User: The target is excisionase from Actinomycetes: MSTDRLWTLQELAKFLGVPTQSIYQMNWKGTGPRSYKVGRHRRYDPRDVQQWLETRSSDAGSGR
The starting binder is a nanobody, with each chain numbered sequentially: QVQLQESGGGLVQAGGSLRLSCKASGITSSINVTTWYRQAPGKERELVALINIVGYIKTVDSVKGRFTISRDNVQNTVYLEMNNLKPEDTAVYYCNAFIFEYLKSYWGQGTQVTVSS

Computed backbone of the complex, before any changes:
Amino acid sequence: MSTDRLWTLQELAKFLGVPTQSIYQMNWKGTGPRSYKVGRHRRYDPRDVQQWLETRSSDAGSGR
Amino acid sequence: QVQLQESGGGLVQAGGSLRLSCKASGITSSINVTTWYRQAPGKERELVALINIVGYIKTVDSVKGRFTISRDNVQNTVYLEMNNLKPEDTAVYYCNAFIFEYLKSYWGQGTQVTVSS
């Protein structure tokens, strides 16, 4: 059985509609979704990406 | 001040159709991803469908073939066309808009969809 596959950095960039350089900058600043190292490559779980998108409203949310 | 306003919810019989709208106002930057979520009573909120700034679409398997997401850039509105509705589609539907420039998401207030058998 295959699981949902992890995304490459390029797939994340395509999903967000931004250049890959923007993802590198986001990763450097530590403001992006959770990522995993698989060998030399950074990978993203689509579920973590979706959770990250949801939590971006915490600045306007209740109590925080 | 970005605001999202959902509309189009209501009560419909099973097999029926509704079209939800998510209209964005106060936009000074591009919306990169618009996502429809739903939350039924006693359940976790779940993704339904999304469309990004370049027209990439993702729809979850449970509604594939029945729900269609689309965008009108002139009116800054994203639609969720829901056909062949089933009682299990009953939920509050929310739209979310993510703006990469601000690394920020904005939520609508939600619109109730109720499908009677």
């Amino acid at each position: 059985m295959s699981t949902d596959r992890l995304w490459t950095l390029q797939e994340l960039a395509k999903f967000l509609g931004v250049p890959t350089q923007s993802i590198y900058q986001m990763n450097w600043k530590g403001t992006g979704p959770r990522s995993y190292k698989v060998g030399r490559h950074r990978r993203y779980d689509p579920r973590d990406v979706q959770q990250w998108l949801e939590t971006r409203s915490s600045d306007a949310g209740s109590g925080r | 001040q970005v605001q999202l306003q959902e509309s189009g919810g209501g009560l419909v019989q099973a097999g029926g159709s509704l079209r939800l709208s998510c209209k964005a106002s106060g936009i000074t930057s591009s919306i990169n991803v618009t996502t429809w979520y739903r939350q039924a009573p006693g359940k976790e909120r779940e993704l339904v469908a999304l469309i990004n700034i370049v027209g990439y679409i993702k729809t979850v398997d449970s509604v594939k073939g029945r729900f269609t997401i689309s965008r009108d850039n002139v009116q800054n509105t994203v639609y969720l066309e829901m056909n062949n509705l089933k009682p299990e589609d009953t939920a509050v539907y929310y739209c979310n808009a993510f703006i990469f420039e601000y690394l920020k998401s904005y939520w609508g207030q939600g619109t109730q969809v109720t499908v009677s058998s």

Reply: All the structures and outcomes here come from computational prediction, and none is a laboratory measurement.

User: Is the Ser105Asn mutant worse at binding the target than the starting template?

Reply: Yes, it is predicted to be worse. Ser105, in the binder's CDR3 loop, hydrogen-bonds to the backbone of target Leu53 and rests against target Arg56. Asparagine keeps the bond but loses the Arg56 contact, suggesting that its larger amide fits poorly beside this helix. The template keeps serine.

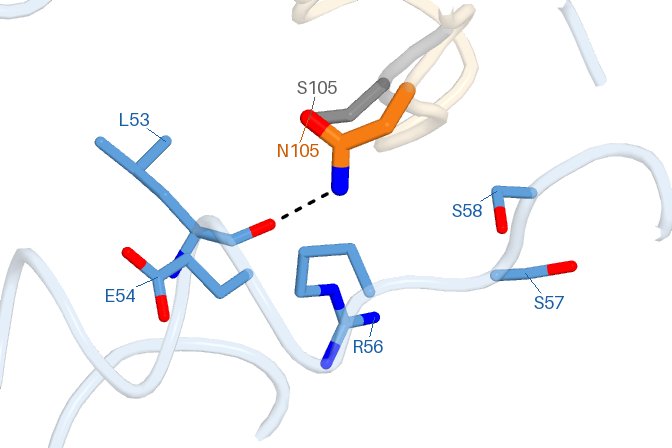
Ser105Asn is shown near target Leu53, Arg56 and Ser57, with the old side chain gray, the new one orange and target residues blue. The close-ups each come from a single predicted structure, whose polar contacts are dashed; the discussion ignores those that don't recur across predictions.

User: Is Phe98Gly harmful or helpful?

Reply: Very harmful, according to the prediction. Phe98, in CDR3, lies against target Leu16, Trp52, Leu53 and Arg56, a largely hydrophobic patch well suited to an aromatic ring. Glycine has no side chain to cover it, and the mutant cannot be placed reliably on the target. Phe98 stays.

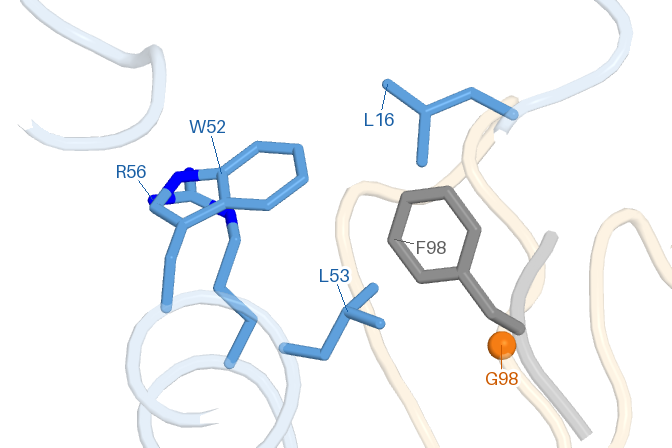
Phe98Gly is shown with target Leu16, Trp52, Leu53 and Arg56.

User: Does Val33Tyr retain, exceed or fall short of the template's binding?

Reply: It falls far short in predicted binding. Val33, in CDR1, makes a nonpolar contact with target Leu16. With tyrosine there is no trustworthy model of the complex, perhaps because the long, rigid ring needs more room than the site offers. The mutation is dropped.

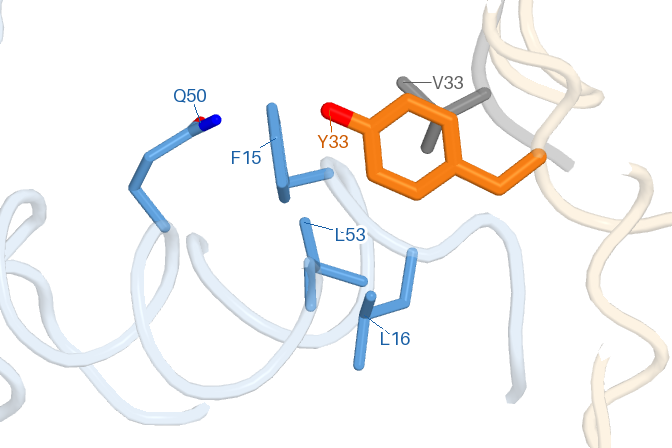
Val33Tyr is shown with target Phe15, Leu16 and Leu53.

User: Does Asn32Tyr reduce the binder's affinity for the target?

Reply: Yes, predicted affinity decreases. Asn32, in CDR1, hydrogen-bonds to the backbone of target Leu16. Tyrosine gives up that bond and leans on target Gly17 and Val18, while binder Phe98 and Phe100 both lose touch with Leu16. The ring seems to disturb the surrounding fit, so asparagine stays.

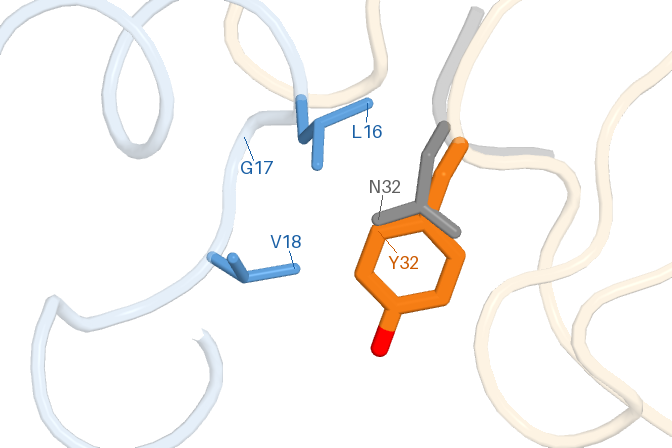
Asn32Tyr is shown with target Leu16, Gly17 and Val18.

User: What is your best estimate for Asn32Val: does it strengthen, weaken or preserve binding?

Reply: It weakens binding greatly, by this estimate. Valine is close to asparagine in size, but its side chain cannot hydrogen-bond to target Leu16, and no dependable binding arrangement emerges. That points to a need for the polar amide, which the template keeps.

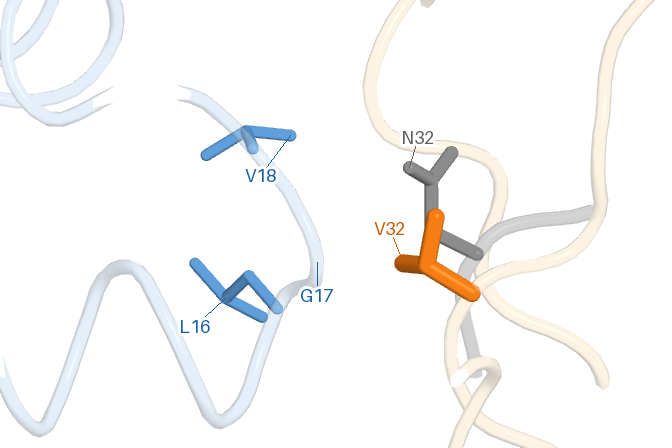
Asn32Val is shown with target Leu16, Gly17 and Val18.

User: Is the Leu50Val mutant worse at binding than the template?

Reply: No, it is predicted to be about equivalent. Binder Leu50, in CDR2, touches the ring of target Phe15, and the shorter valine still reaches it. Either aliphatic side chain appears adequate. With no clear gain, leucine remains.

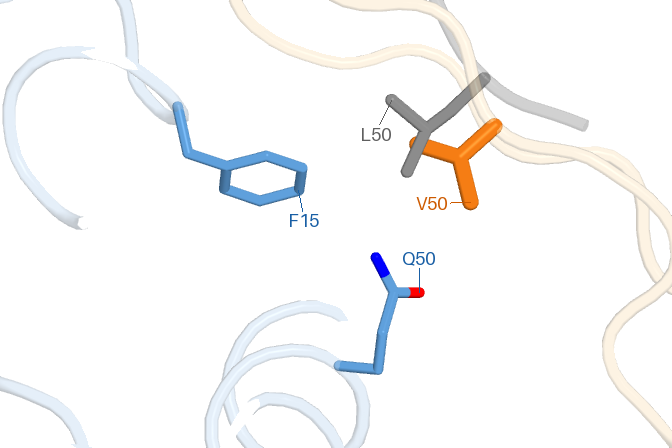
Leu50Val is shown with target Phe15 and Gln50.

User: Is Asn32Phe harmful or helpful?

Reply: Very harmful, the prediction suggests, and the binder's position on the target becomes uncertain. Like tyrosine and valine, phenylalanine cannot reproduce the amide's hydrogen bond to the backbone of target Leu16, which is probably their shared problem. Asn32 stays.

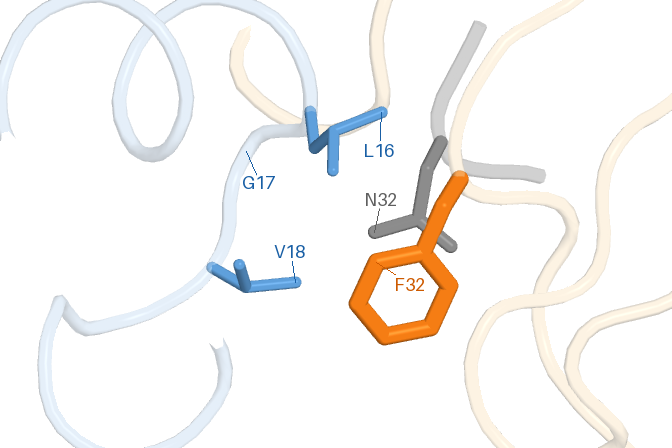
Asn32Phe is shown with target Leu16, Gly17 and Val18.

User: Does Asn96Gly retain, exceed or fall short of the template's binding?

Reply: It retains about the same predicted binding. Asn96, in CDR3, only grazes target Leu53, and glycine makes no consistent contact. The side chain seems to contribute little in this template, which stays unchanged.

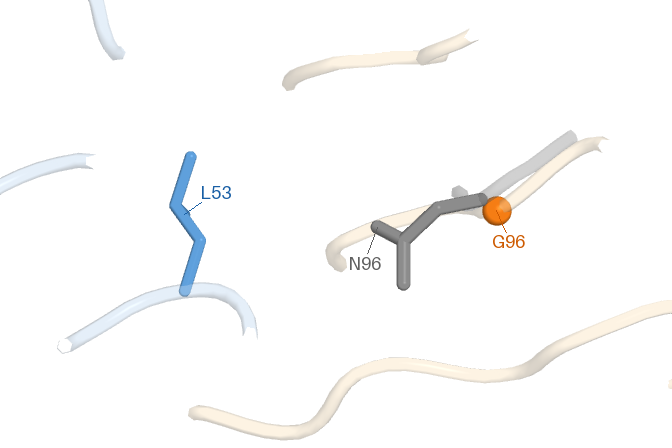
Asn96Gly is shown with target Leu53.

User: Does Ile53Asn reduce affinity?

Reply: No, predicted affinity increases. Binder Ile53, in CDR2, sits against target Gly17, a loop residue with no side chain to shield its backbone. Asparagine keeps that contact and adds a hydrogen bond to the backbone, so a polar group plausibly suits this spot better than a hydrocarbon. This mutant becomes the template.

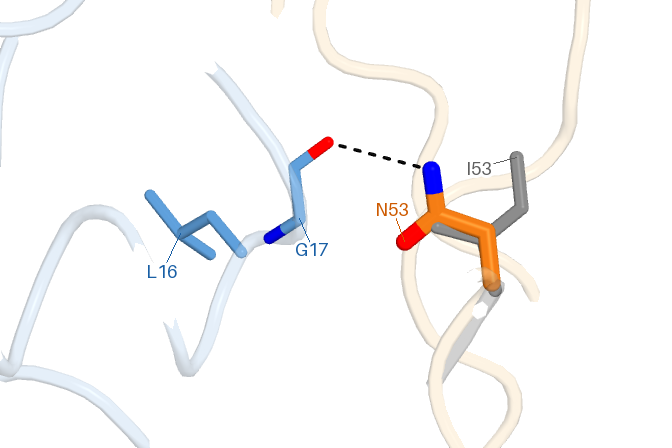
Ile53Asn is shown with target Leu16 and Gly17.

User: Would you estimate that Lys104Arg strengthens, weakens or preserves binding?

Reply: It preserves binding, by this estimate. Both positively charged side chains at this CDR3 position only brush target Arg56. Neighboring binder Ser105 gains a hydrogen bond to the backbone of target Ser57, but without evident benefit, so lysine stays.

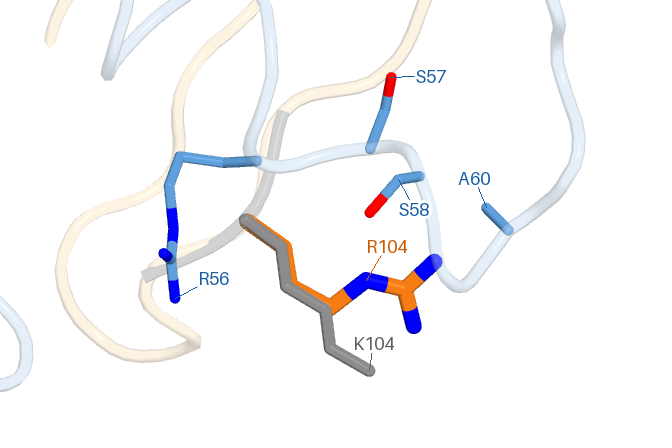
Lys104Arg is shown with target Arg56, Ser57, Ser58 and Ala60.

User: Is the Ser105Phe mutant worse at binding than the template?

Reply: Yes, it is predicted to be far worse. In this template, Ser105 hydrogen-bonds to the backbone of target Leu53 and nestles against target Arg56, with which it also shares a backbone-to-backbone hydrogen bond. Phenylalanine leaves no credible model of the complex. The chains probably approach too closely here for a ring, and the mutation is dropped.

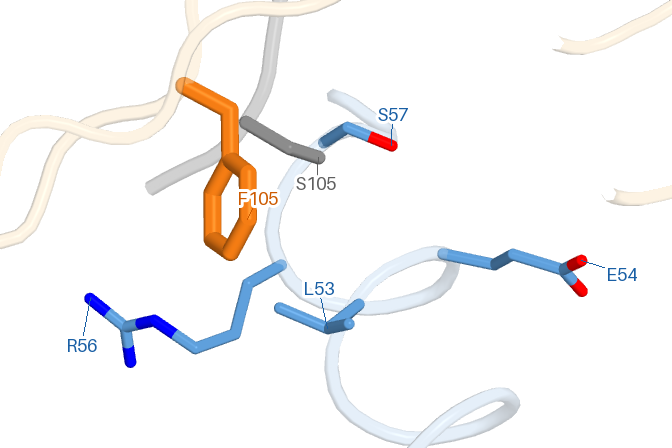
Ser105Phe is shown with target Leu53, Glu54, Arg56 and Ser57.

User: Is Tyr56Phe harmful or helpful?

Reply: Neither, as modelled. Binder Tyr56, in CDR2, lies against target Phe15, and phenylalanine does the same. The hydroxyl therefore looks dispensable, but removing it brings no advantage and the template keeps tyrosine.

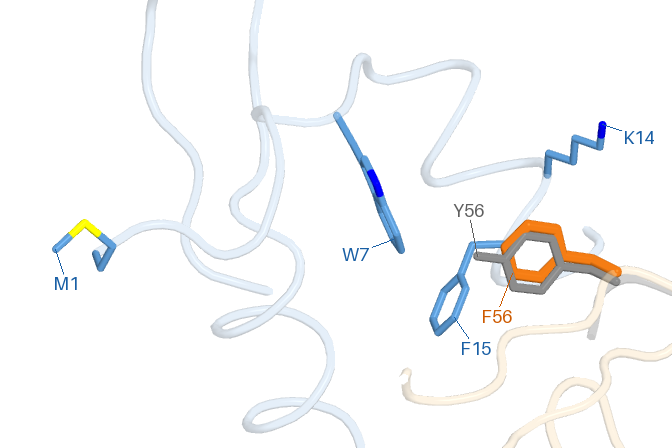
Tyr56Phe is shown with target Trp7, Lys14 and Phe15.

User: Does Ser105Gly retain, exceed or fall short of the template's binding?

Reply: It exceeds the template in predicted binding. Glycine gives up serine's bond to target Leu53 and its packing against target Arg56, but keeps the backbone-to-backbone bond with Arg56. Meanwhile, binder Asn96 gains a hydrogen bond to target Ser57. Removing the side chain may let the surfaces settle together, which would fit the poorer results with asparagine and phenylalanine. Gly105 joins Asn53 in the template.

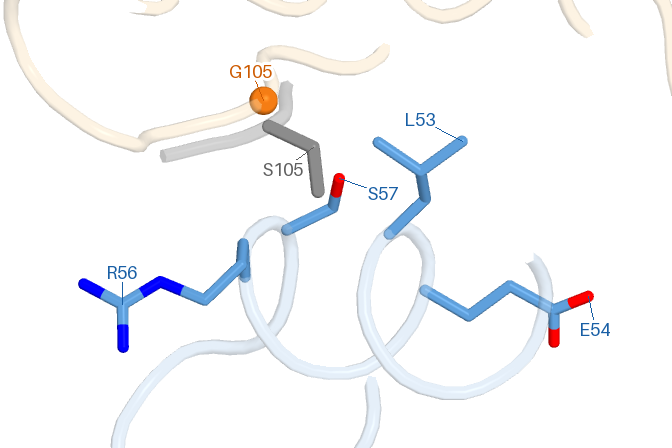
Ser105Gly is shown with target Leu53, Arg56 and Ser57.

User: Does Tyr56Ile reduce affinity?

Reply: No, predicted affinity holds about steady. Isoleucine trades the binder tyrosine's contact with target Phe15 for one with target Lys14, whose side chain has a nonpolar stretch. An aromatic ring does not seem essential here, though the template keeps Tyr56.

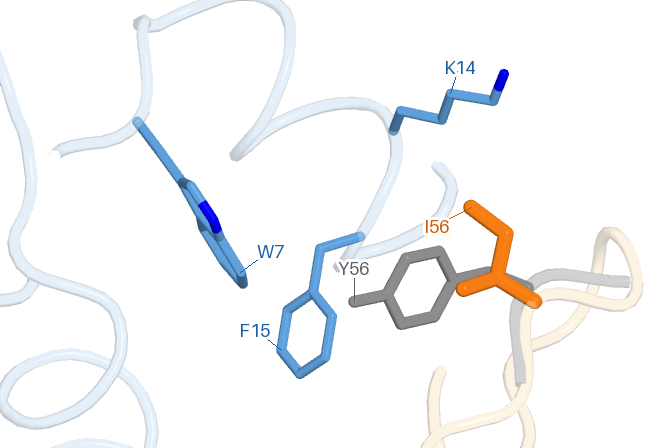
Tyr56Ile is shown with target Trp7, Lys14 and Phe15.

User: By your estimate, does Val33Ile strengthen, weaken or preserve binding?

Reply: It strengthens binding, by this estimate. Valine reaches only target Leu16, whereas isoleucine also meets target Phe15 and Leu53. Binder Asn32 additionally gains a hydrogen bond to the backbone of target Gly17. One extra carbon appears to fill a hydrophobic hollow that tyrosine probably overfills. Ile33 enters the template.

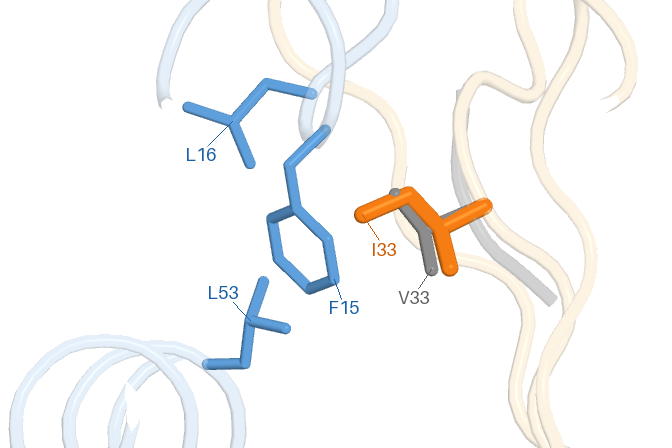
Val33Ile is shown with target Phe15, Leu16 and Leu53.

User: Is the Tyr106Glu mutant worse at binding than the template?

Reply: No, the prediction makes it about equivalent. Tyr106, in CDR3, has no lasting contact with the target, and glutamate only skims target Ser57. Lying at the margin probably lets this position tolerate a large change in chemistry. Tyrosine stays.

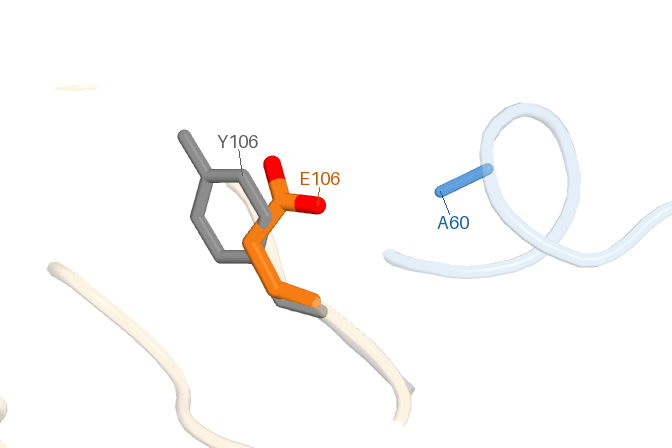
Tyr106Glu is shown with target Ala60.

User: Is Gly105Ser harmful or helpful?

Reply: Harmful, according to the prediction. The restored serine keeps the backbone bond with target Arg56 and adds a bond to the backbone of target Ser57, but binder Asn96 loses its own bond to Ser57. This mirrors the earlier change, now with Ile33 present, and supports the idea that even a small side chain gets in the way. Glycine stays.

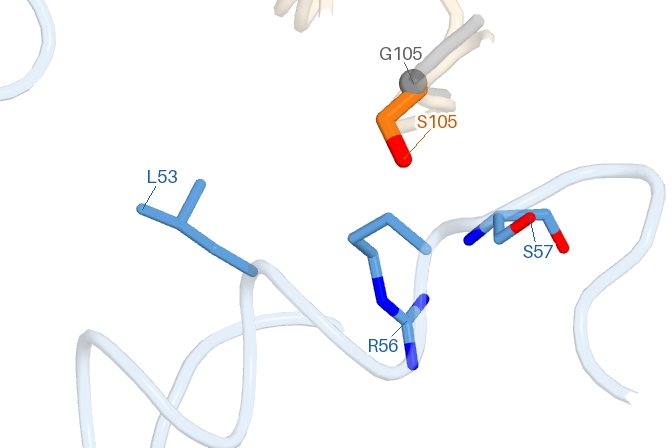
Gly105Ser is shown with target Leu53, Arg56 and Ser57.

User: Does Ile33Pro retain, exceed or fall short of the template's binding?

Reply: It falls far short in predicted binding. Proline still touches target Phe15 and Leu53 but loses Leu16. Binder Asn32 and Asn53 both lose their hydrogen bonds to target Gly17, and Asn53 no longer rests against it. New contacts do not compensate: binder Asn32 and Phe98 meet target Leu16, and binder Tyr37 hydrogen-bonds to target Glu54. Proline's constrained backbone may reshape CDR1 and shift its neighbors. The template keeps isoleucine.

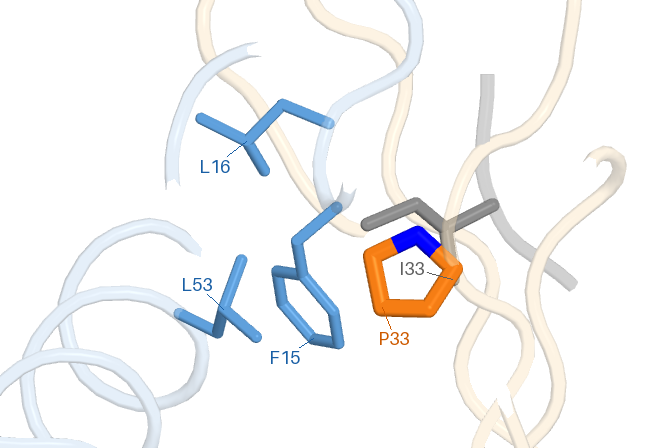
Ile33Pro is shown with target Phe15, Leu16 and Leu53.

User: Which design comes out best overall?

Reply: Val33Ile + Ile53Asn + Ser105Gly, which is predicted to bind far better than the starting nanobody and has a confidently modelled interface.

Its sequence is: QVQLQESGGGLVQAGGSLRLSCKASGITSSINITTWYRQAPGKERELVALINNVGYIKTVDSVKGRFTISRDNVQNTVYLEMNNLKPEDTAVYYCNAFIFEYLKGYWGQGTQVTVSS

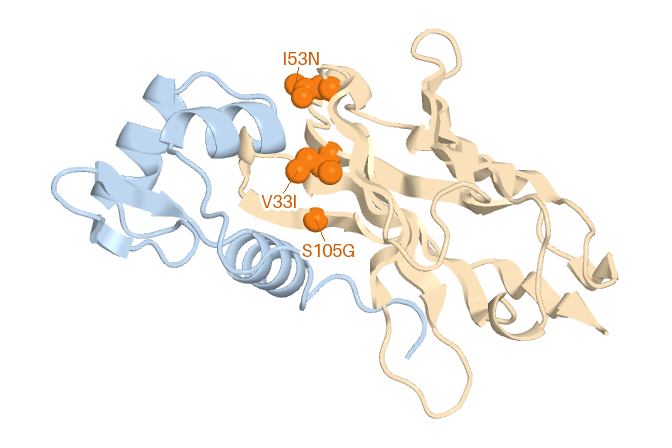
The whole final complex is shown with the target pale blue, the binder pale orange and the side chains that differ from the start as orange spheres.

User: What does this target want from a binder?

Reply: The predictions favor a well-fitted hydrophobic center. Binder Ile33 fills the space among target Phe15, Leu16 and Leu53, while the ring of binder Phe98 covers target Trp52, Leu53 and Arg56. Binder Phe100 extends this surface over target Leu16, Val18, Ser22 and Met26, and binder Leu103 meets target Trp52, though neither is tested by mutation.

Beside that center, they favor small polar side chains that hydrogen-bond to exposed backbone. Binder Asn32 bonds to target Leu16 and Gly17, binder Asn53 to Gly17, and the untested binder Asn52 to target Lys14 and Phe15.

At binder position 105 they favor glycine, whose backbone bonds to target Arg56 and which appears to let binder Asn96 reach target Ser57. Untested framework residues add support nearby, with binder Tyr37 meeting target Gln50 and Glu54, and binder Trp107 meeting target Ser57 and Ala60. Binder positions 50, 56, 104 and 106 tolerate the substitutions tried.

The changes to avoid, on these predictions, are stripping the ring from binder position 98, replacing the amide at 32 with a hydrophobic or aromatic group, putting tyrosine or proline at 33, and adding bulk at 105.